# Antibody replacements at a helical surface of a VPA1267 family protein

A phenylalanine on a target helix stands out in this site, its ring met by hydrophobic side chains from the antibody's CDR-H2. The target is a VPA1267 family protein from Pseudomonadota, possibly a single domain of it, and the binder is an antibody Fv. All structures are computer models, and all effects on binding are predictions derived from them.

Target sequence: MANGRQLSRENFETFLVWMASKSDQDFQSLESRGVLSRTKVSRECGFSKSSLDQNPHIKKALRTLESELRDRGVLPSLVKRS

Starting design: VH: QVQLVQSGAEVKKPGSSVKVSCRASGGSYFFYMVSWVRQAPGQGLEWMGGILHDFDIAHYAQKFQGRVTITADASTSTAYMELSSLRSEDTAVYYCARRDFLPRGSSSGGGGSHPYWGQGTLVTVSS VL: AIRMTQSPSSVSASVGDRVTITCRASQSIRGFLAWYQQKPGKAPKLLIYSASRLQSGVPSRFSGSGSGTDFTLTISSLQPEDFATYYCQQLRVSPGTFGPGTKVDIK

The two are predicted to dock like this:
């Protein structure tokens, strides 16, 4: 039916709409070990965790979202790296 | 604080094409879509398509598929809408609008809607 | 595409009146709905996003409610500057379809 490229675009649009729908309190409830739980995010978006993890646009958007949430104190700061 | 400035009005003949620009100033580096919405005289708002600026991914309404091309130039913060094979029914004001996907509660607002609109570009198609 | 309807198509009202406009989607859009105000010759102005959230700078006499398929915009006490056309837009899926509009005229 839809090819892989079309499904990837649809998943990305779904992720963006999902992201725009969440409050800071919602994101706090999705936090696990300093990041947003990919299992919970994929479940709420309605696609597989594999589809979430392997989509380069979703990965970029999710990194940006997490950085924004840390800047606002919704997610904890990432500690150190060397 | 985002301002969208569109190119000026155009008068076109049937069968030709028009390309309208939309330049953004201000704002942040968050993901956004530039949507194109038109309004014929006395009529309602009609969504034509949009482009996810940072990803160069365009979406089109089925009615315009094949006649509309939406592009973006990140270096100039400008989006373009080109409509080909113009007819008199294409006479309308064409708006660009910015759709932000920022988390809710942002002071810039919008929550996945369109808080920022261009001034509109009148395109008149007449023989 | 998700079809959007609005009612009424027009309403005549006096300053101070409570005005209620409804918007209906052909399938669930959850809370992904926006309301816009448009005056002649001007671009639309965002009033309400996410069905019920007031956009910055919009007077508190405007409110939105609803989820799923049925949504309402309410103006609690109509002011002279509120005479305009109001549009809803679904934002759950592309294409982001607008309703046909509701014109609010002075009585």
């Amino acid at each position: 039916m839809a090819n892989g490229r079309q499904l990837s675009r649809e998943n990305f649009e779904t992720f963006l709409v999902w992201m725009a729908s969440k409050s800071d309190q919602d994101f706090q409830s999705l936090e696990s070990r300093g990041v947003l739980s990919r299992t919970k995010v994929s479940r709420e978006c309605g696609f597989s965790k594999s589809s979430l993890d392997q989509n380069p646009h979703i990965k970029k958007a999710l990194r940006t979202l997490e950085s924004e949430l840390r800047d606002r104190g919704v997610l904890p700061s990432l500690v150190k790296r060397s | 604080q985002v301002q969208l400035v569109q190119s000026g009005a155009e008068v076109k003949k049937p069968g030709s094409s028009v390309k309208v620009s939309c330049r953004a100033s201000g704002g942040s580096y968050f993901f956004y879509m530039v949507s194109w919405v038109r309004q014929a005289p006395g009529q309602g708002l009609e969504w034509m398509g949009g482009i996810l600026h940072d990803f160069d991914i365009a979406h089109y309404a089925q009615k315009f598929q094949g006649r509309v091309t939406i592009t973006a130039d990140a270096s100039t913060s400008t989006a373009y809408m080109e409509l080909s094979s113009l007819r008199s029914e294409d006479t309308a004001v064409y708006y660009c609008a910015r759709r932000d996907f920022l988390p809710r509660g942002s002071s810039s607002g919008g929550g996945g809607s369109h808080p920022y609109w261009g001034q509109g570009t009148l395109v008149t198609v007449s023989s | 595409a998700i079809r959007m309807t609005q009612s009424p198509s027009s309403v005549s009202a006096s300053v101070g009146d409570r005005v209620t406009i409804t918007c209906r989607a052909s399938q669930s859009i959850r809370g992904f709905l926006a309301w816009y105000q448009q005056k002649p010759g001007k671009a639309p102005k965002l009033l309400i996003y996410s069905a019920s959230r007031l956009q910055s700078g919009v007077p508190s006499r405007f409110s939105g409610s609803g989820s799923g398929t049925d949504f309402t915009l309410t103006i609690s006490s109509l002011q002279p500057e509120d005479f305009a056309t109001y549009y809803c837009q679904q934002l759950r899926v592309s294409p982001g379809t607008f309703g046909p509009g509701t014109k609010v005229d002075i009585k």

Numbering is sequential along each chain. Antibody residues are marked heavy or light, and all others belong to the target. At the start, heavy Leu52, Phe55 and Ile57 gather around target Phe12. Heavy Phe31 rests on target Lys60, Ala61 and Thr64, heavy Phe101 on Leu16 and Ala20, and heavy Pro103 on Phe27. Each round modifies the running best and is compared with it.

## Round 1: heavy D54A, light R92Y

This pair is predicted to weaken binding. Heavy Asp54 grazes target Lys60 and light Arg92 grazes target Val17, whereas neither new residue keeps a steady contact. Light Ser94 also loses its hydrogen bond to target Glu13, which may contribute. The starting design remains the running best.

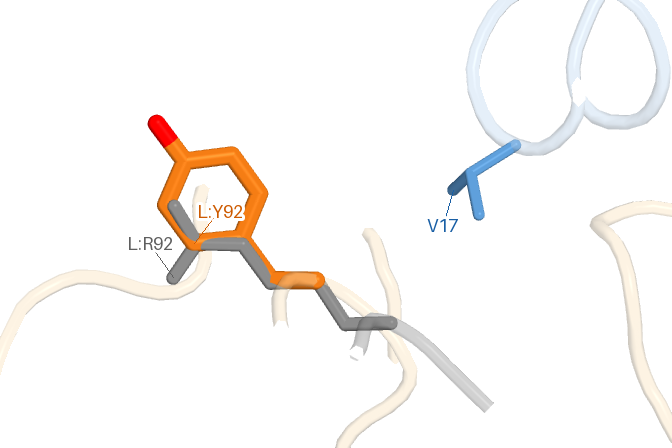
Light R92Y near target Val17, with the old side chain gray, the new one orange and target residues blue. In every panel, a dashed line is a polar contact in that particular model; the description keeps to bonds found in a majority of the models.

## Round 2: heavy F101V, heavy P103I

Predicted binding is much weaker, and neither replacement is kept. Heavy Val101 retains target Leu16 but trades Ala20 for Met19, while heavy Ile103 leaves Phe27 and forms a backbone hydrogen bond to Arg72. Neighbouring loop residues gain contacts with target Leu65, Glu68 and Arg72, but these apparently cannot offset the loss of the aromatic ring, the rigid proline, or both.

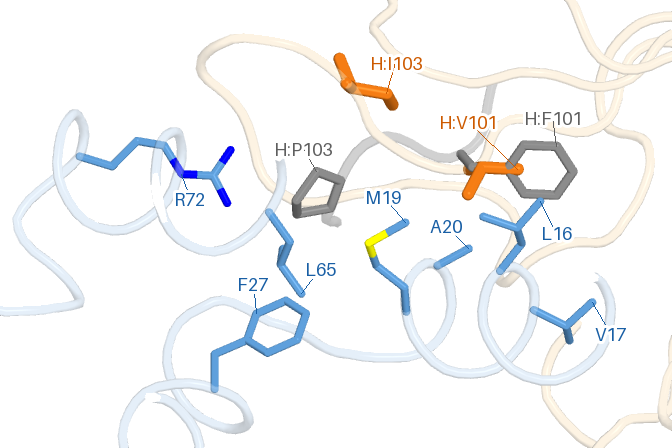
Heavy F101V and P103I with target Leu16, Met19, Ala20, Phe27 and Arg72.

## Round 3: heavy F31H, heavy P103I

These replacements are predicted to impair binding severely and are dropped. The more polar heavy His31 keeps target Ala61 but gives up Lys60 and Thr64, and the light Ser94 bond to target Glu13 disappears. Heavy Ile103 contacts target Met19, Phe27, Leu65 and Arg72, so broader contact at one position does not ensure a better design.

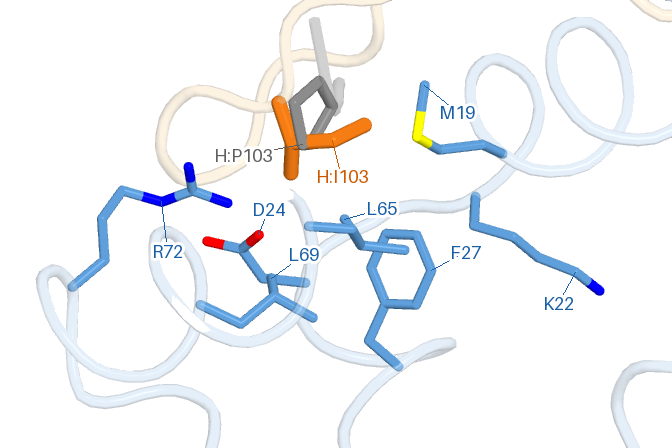
Heavy P103I among target Met19, Phe27, Leu65 and Arg72.

## Round 4: light L91G, light R92L

The combination is predicted to be deleterious and is discarded. Light Gly91 loses the leucine's marginal contact with target Val17, which light Leu92 only brushes, as the arginine does. Such small differences do not explain the result, although glycine could loosen CDR-L3.

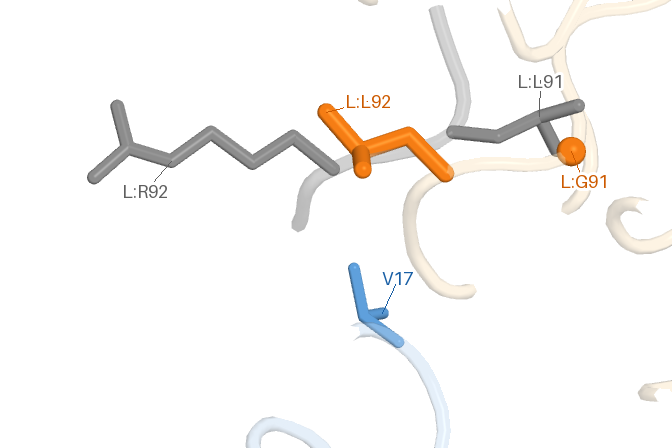
Light L91G and R92L beside target Val17.

## Round 5: light R92Y, light S94F

Predicted binding is stronger, and this design becomes the running best. Light Phe94 exchanges the serine's hydrogen bond to target Glu13 for packing against Glu13 and Val17. Heavy His59 now hydrogen-bonds to that glutamate, and heavy Leu102 gains target Leu65. Light Tyr92 remains peripheral to target Val17. The phenyl ring plausibly covers nonpolar surface while histidine satisfies the carboxylate, but neither replacement is tested alone.

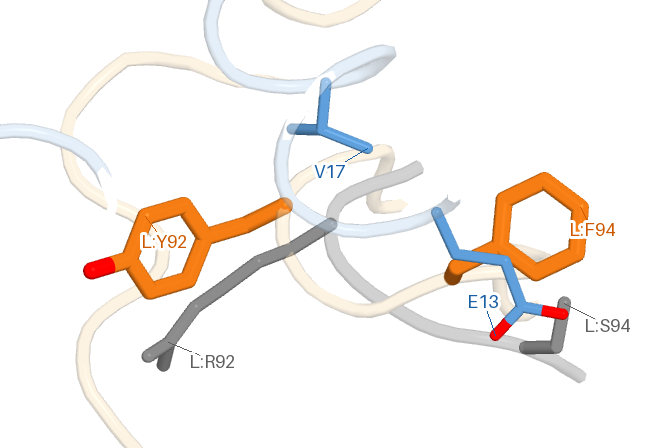
Light S94F and R92Y with target Glu13 and Val17.

## Round 6: heavy F55W, light F94L

Together these are predicted to impair binding, so both phenylalanines stay. Heavy Trp55 adds target His57 to existing contacts with Phe12, Lys60 and Ala61. The smaller light Leu94 keeps target Glu13 but no longer reaches Val17. Heavy Phe101 also loses a backbone-to-backbone hydrogen bond with target Ala20, and these losses may outweigh the larger ring's gain.

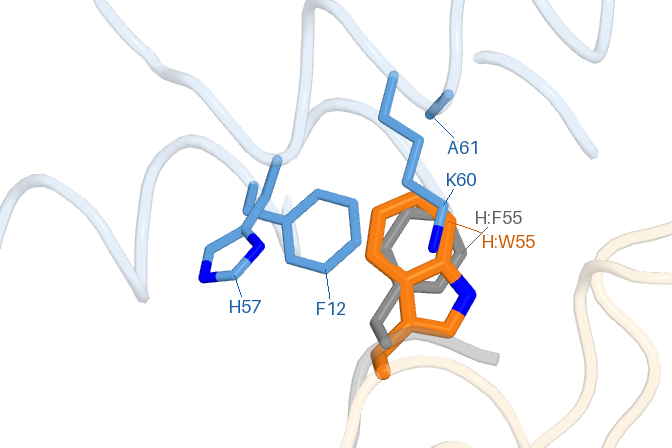
Heavy F55W against target Phe12, His57, Lys60 and Ala61.

## Round 7: heavy F30S, heavy R104K

The pair is predicted to improve binding and is carried forward. Heavy Arg104 lies against target Arg72, bringing like charges together, whereas heavy Lys104 packs against target Glu68 and forms a salt bridge with it. Heavy Ser30 gives up only a glancing contact with that glutamate. Elsewhere, heavy Phe101 gains target Val17 and heavy Leu52 loses Phe12, among other adjustments. Exchanging repulsion for attraction is a likely explanation, though the serine may contribute.

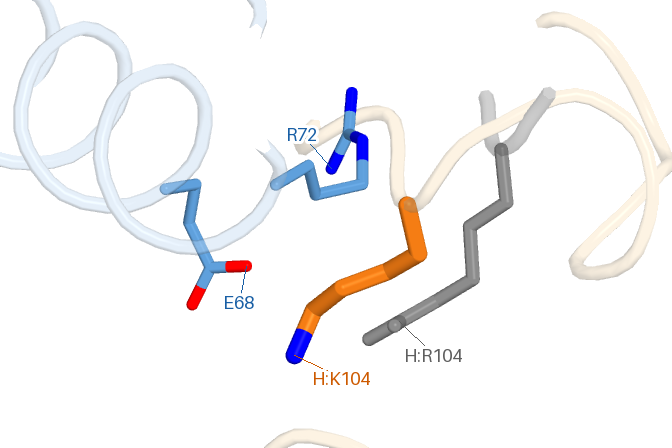
Heavy R104K with target Glu68 and Arg72.

## Round 8: heavy F55Y, heavy A58T

The predicted effect is neutral, leaving the running best unchanged. Heavy Tyr55 meets target Phe12 and His57 just as phenylalanine does. Heavy Thr58 adds a backbone hydrogen bond to target Arg9 where alanine has no steady contact, without evident net benefit.

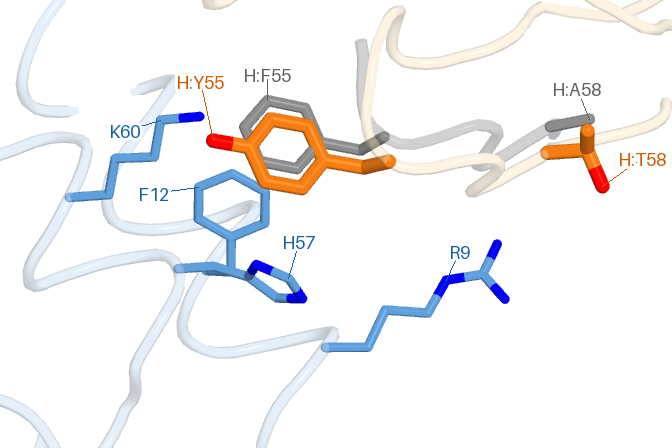
Heavy F55Y and A58T near target Arg9, Phe12, His57 and Lys60.

## Round 9: heavy P103E, light R53N

Predicted binding is far weaker, and the pair is rejected. In the running best, heavy Pro103 nestles against target Met19, Phe27 and Leu65, with a backbone hydrogen bond to Arg72. Heavy Glu103 merely skims target Glu68 and Arg72, consistent with a carboxylate being unsuited to that hydrophobic patch. Light Asn53 loses the arginine's faint contact with target Ser23.

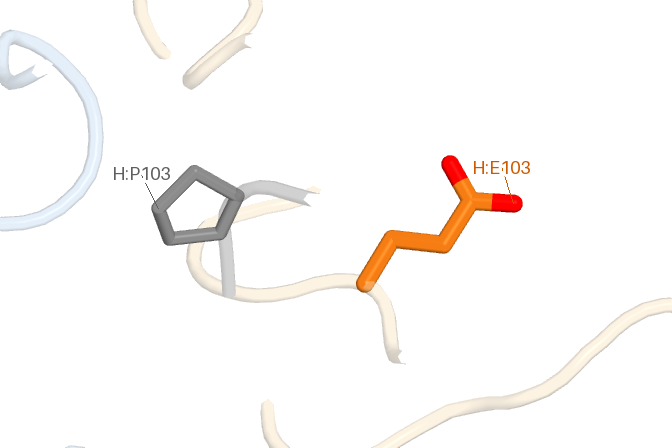
Heavy P103E, with the old binder overlaid on the new pose and no target residue close enough to draw.

## Round 10: heavy P103Y, light F32Y

These changes are predicted to weaken binding greatly and are not retained. Light Tyr32 preserves packing on target Val17 and Ser21 and adds a hydrogen bond to the serine. Heavy Tyr103 keeps the backbone bond to target Arg72 but loses the hydrophobic patch. Every design lacking this proline fares much worse, suggesting that its compact ring and backbone restraint matter, although a second replacement is always present.

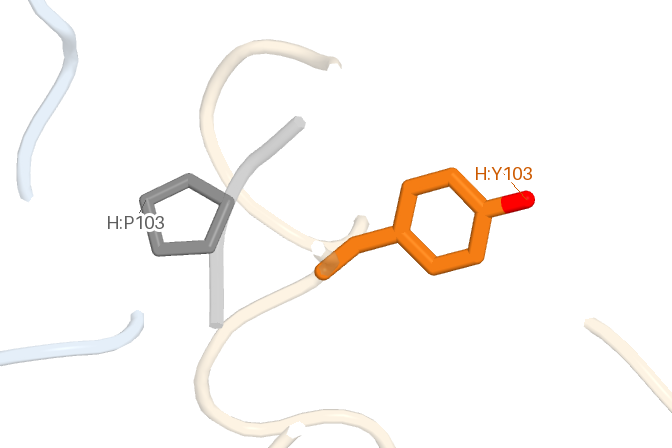
Heavy P103Y, with the old binder superposed on the new pose and no target residue near enough to show.

## Round 11: heavy F55Y, light V93T

Predicted binding is essentially unchanged, and the running best stands. Heavy Tyr55 again reproduces the contacts with target Phe12 and His57, so the added hydroxyl appears tolerated. Neither valine nor threonine at light position 93 steadily touches the target.

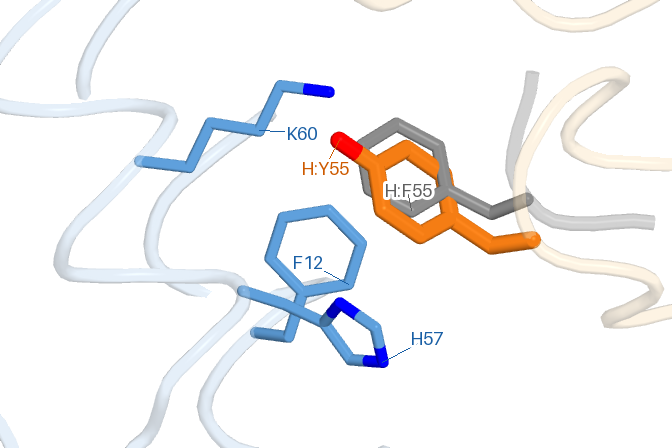
Heavy F55Y beside target Phe12, His57 and Lys60.

## Round 12: heavy R99P, heavy G105S

This combination is predicted to be strongly deleterious and is set aside. Heavy Arg99 only brushes target Val17, heavy Gly105 only brushes Asp24 and Arg72, and their replacements make no steady contact. However, the antibody shifts, and heavy Phe101 loses target Val17 and its backbone bond to Ala20. Both replacements restrict backbone freedom and may therefore reshape CDR-H3.

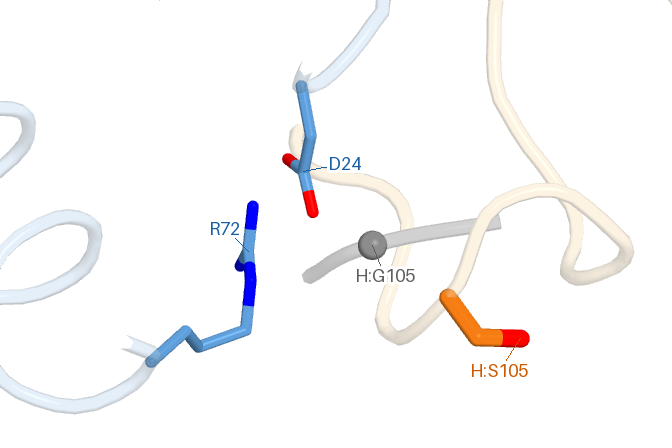
Heavy G105S near target Asp24 and Arg72.

## Round 13: heavy L102D, heavy G111N

Binding is predicted to be much weaker, so neither change is adopted. Heavy Leu102 packs against target Met19, Thr64, Leu65 and Glu68, while heavy Asp102 holds none of them, probably because a charged group fits poorly among nonpolar side chains and beside a glutamate. The heavy Lys104 salt bridge and heavy Phe101 backbone bond also vanish. Heavy Asn111, like glycine, only grazes target Ala20.

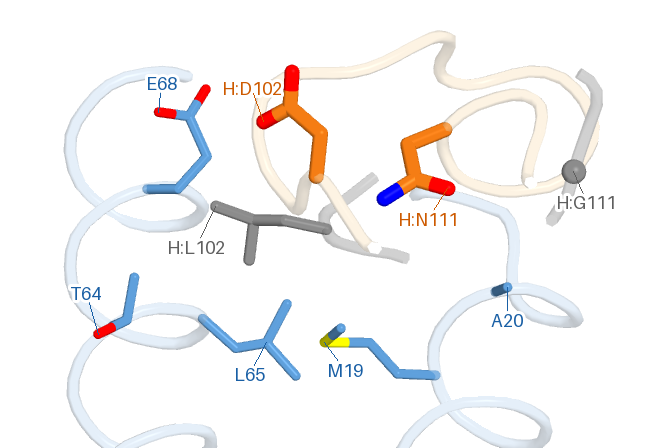
Heavy L102D and G111N with target Met19, Ala20, Thr64, Leu65 and Glu68.

## Round 14: heavy F101L, light L91F

The pair is predicted to impair binding sharply and is dropped. Heavy Phe101 covers target Leu16, Val17 and Ala20, but heavy Leu101 only skims Leu16, Met19 and Ala20 and lacks the backbone bond. Light Phe91 loses the leucine's slight contact with target Val17. Alongside round 2, this suggests that smaller aliphatic side chains substitute poorly for the ring at heavy position 101.

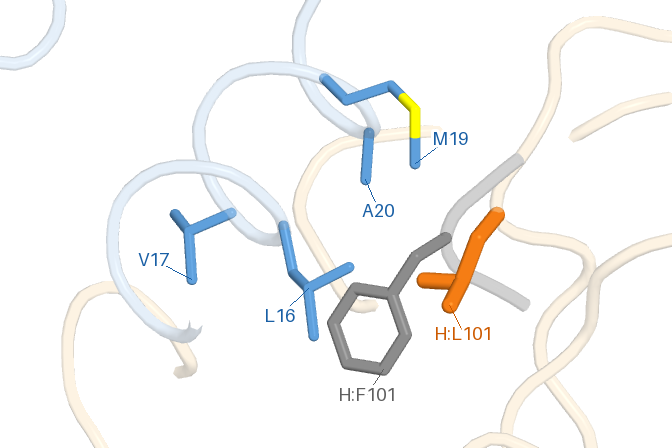
Heavy F101L with target Leu16, Val17, Met19 and Ala20.

## Round 15: heavy F31Q, heavy K104E

These replacements are predicted to weaken binding and are not kept. Heavy Gln31 retains target Ala61 and Thr64 and hydrogen-bonds to the Ala61 backbone, but loses Leu16 and Lys60. Heavy Glu104 forfeits the salt bridge to target Glu68 and only grazes Arg72. The antibody also shifts, so the reduced packing and charge reversal are hard to separate from wider rearrangement.

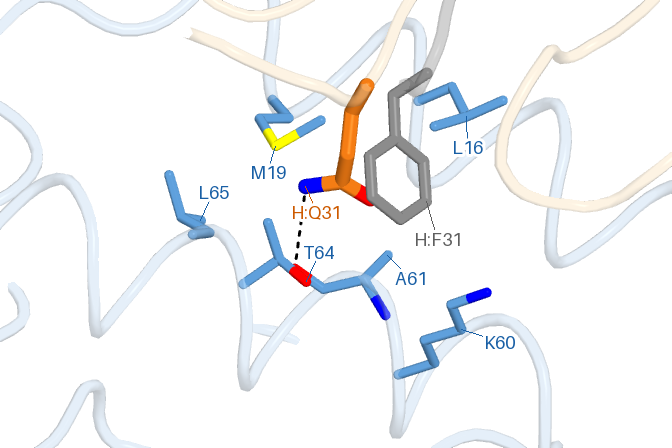
Heavy F31Q among target Leu16, Lys60, Ala61 and Thr64.

## Round 16: heavy L102N, heavy G111L

Predicted binding is far weaker, and the running best is retained. The complex cannot be modelled with confidence, so no new contacts can be assigned. Removing the leucine that packs on target Met19 and Leu65 may be costly, as in round 13, but both rounds also replace heavy Gly111.

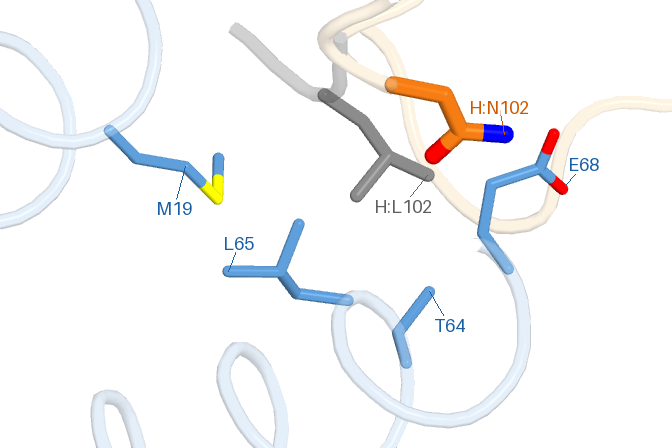
Heavy L102N with target Met19, Thr64, Leu65 and Glu68.

## The resulting design

The overall best comes from round 7 and carries heavy F30S and R104K with light R92Y and S94F. Its interface is confidently modelled, and its predicted binding is much stronger than that of the starting design.

Final design: VH: QVQLVQSGAEVKKPGSSVKVSCRASGGSYSFYMVSWVRQAPGQGLEWMGGILHDFDIAHYAQKFQGRVTITADASTSTAYMELSSLRSEDTAVYYCARRDFLPKGSSSGGGGSHPYWGQGTLVTVSS VL: AIRMTQSPSSVSASVGDRVTITCRASQSIRGFLAWYQQKPGKAPKLLIYSASRLQSGVPSRFSGSGSGTDFTLTISSLQPEDFATYYCQQLYVFPGTFGPGTKVDIK

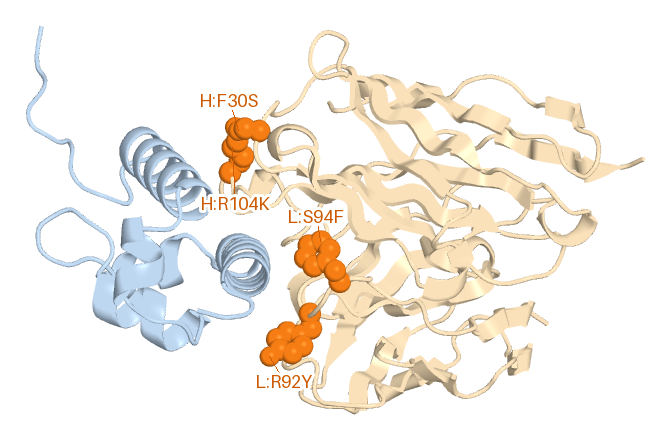
The whole final complex, with the target pale blue, the binder pale orange and side chains that differ from the start as orange spheres.

## What the predictions favor

The predictions favor a hydrophobic CDR-H3 core: an aromatic ring at heavy position 101 over target Leu16, Val17 and Ala20, leucine at heavy 102 against target Met19 and Leu65, and proline at heavy 103 against target Phe27. Beside these, lysine at heavy 104 pairs with target Glu68.

Around this core, they favor phenylalanine at heavy 31 against target Leu16, Lys60, Ala61 and Thr64, and phenylalanine or tyrosine at heavy 55 against target Phe12 and His57. Target Glu13 is best served here by packing from light Phe94 and a hydrogen bond from heavy His59.

Because every round pairs replacements, these preferences remain inferences. They argue against polar or charged residues at the hydrophobic positions, smaller side chains at heavy 101, a positive charge pressed against target Arg72, and changes to the proline or glycines tested in CDR-H3. An added hydrogen bond is not predicted to be enough where packing is lost.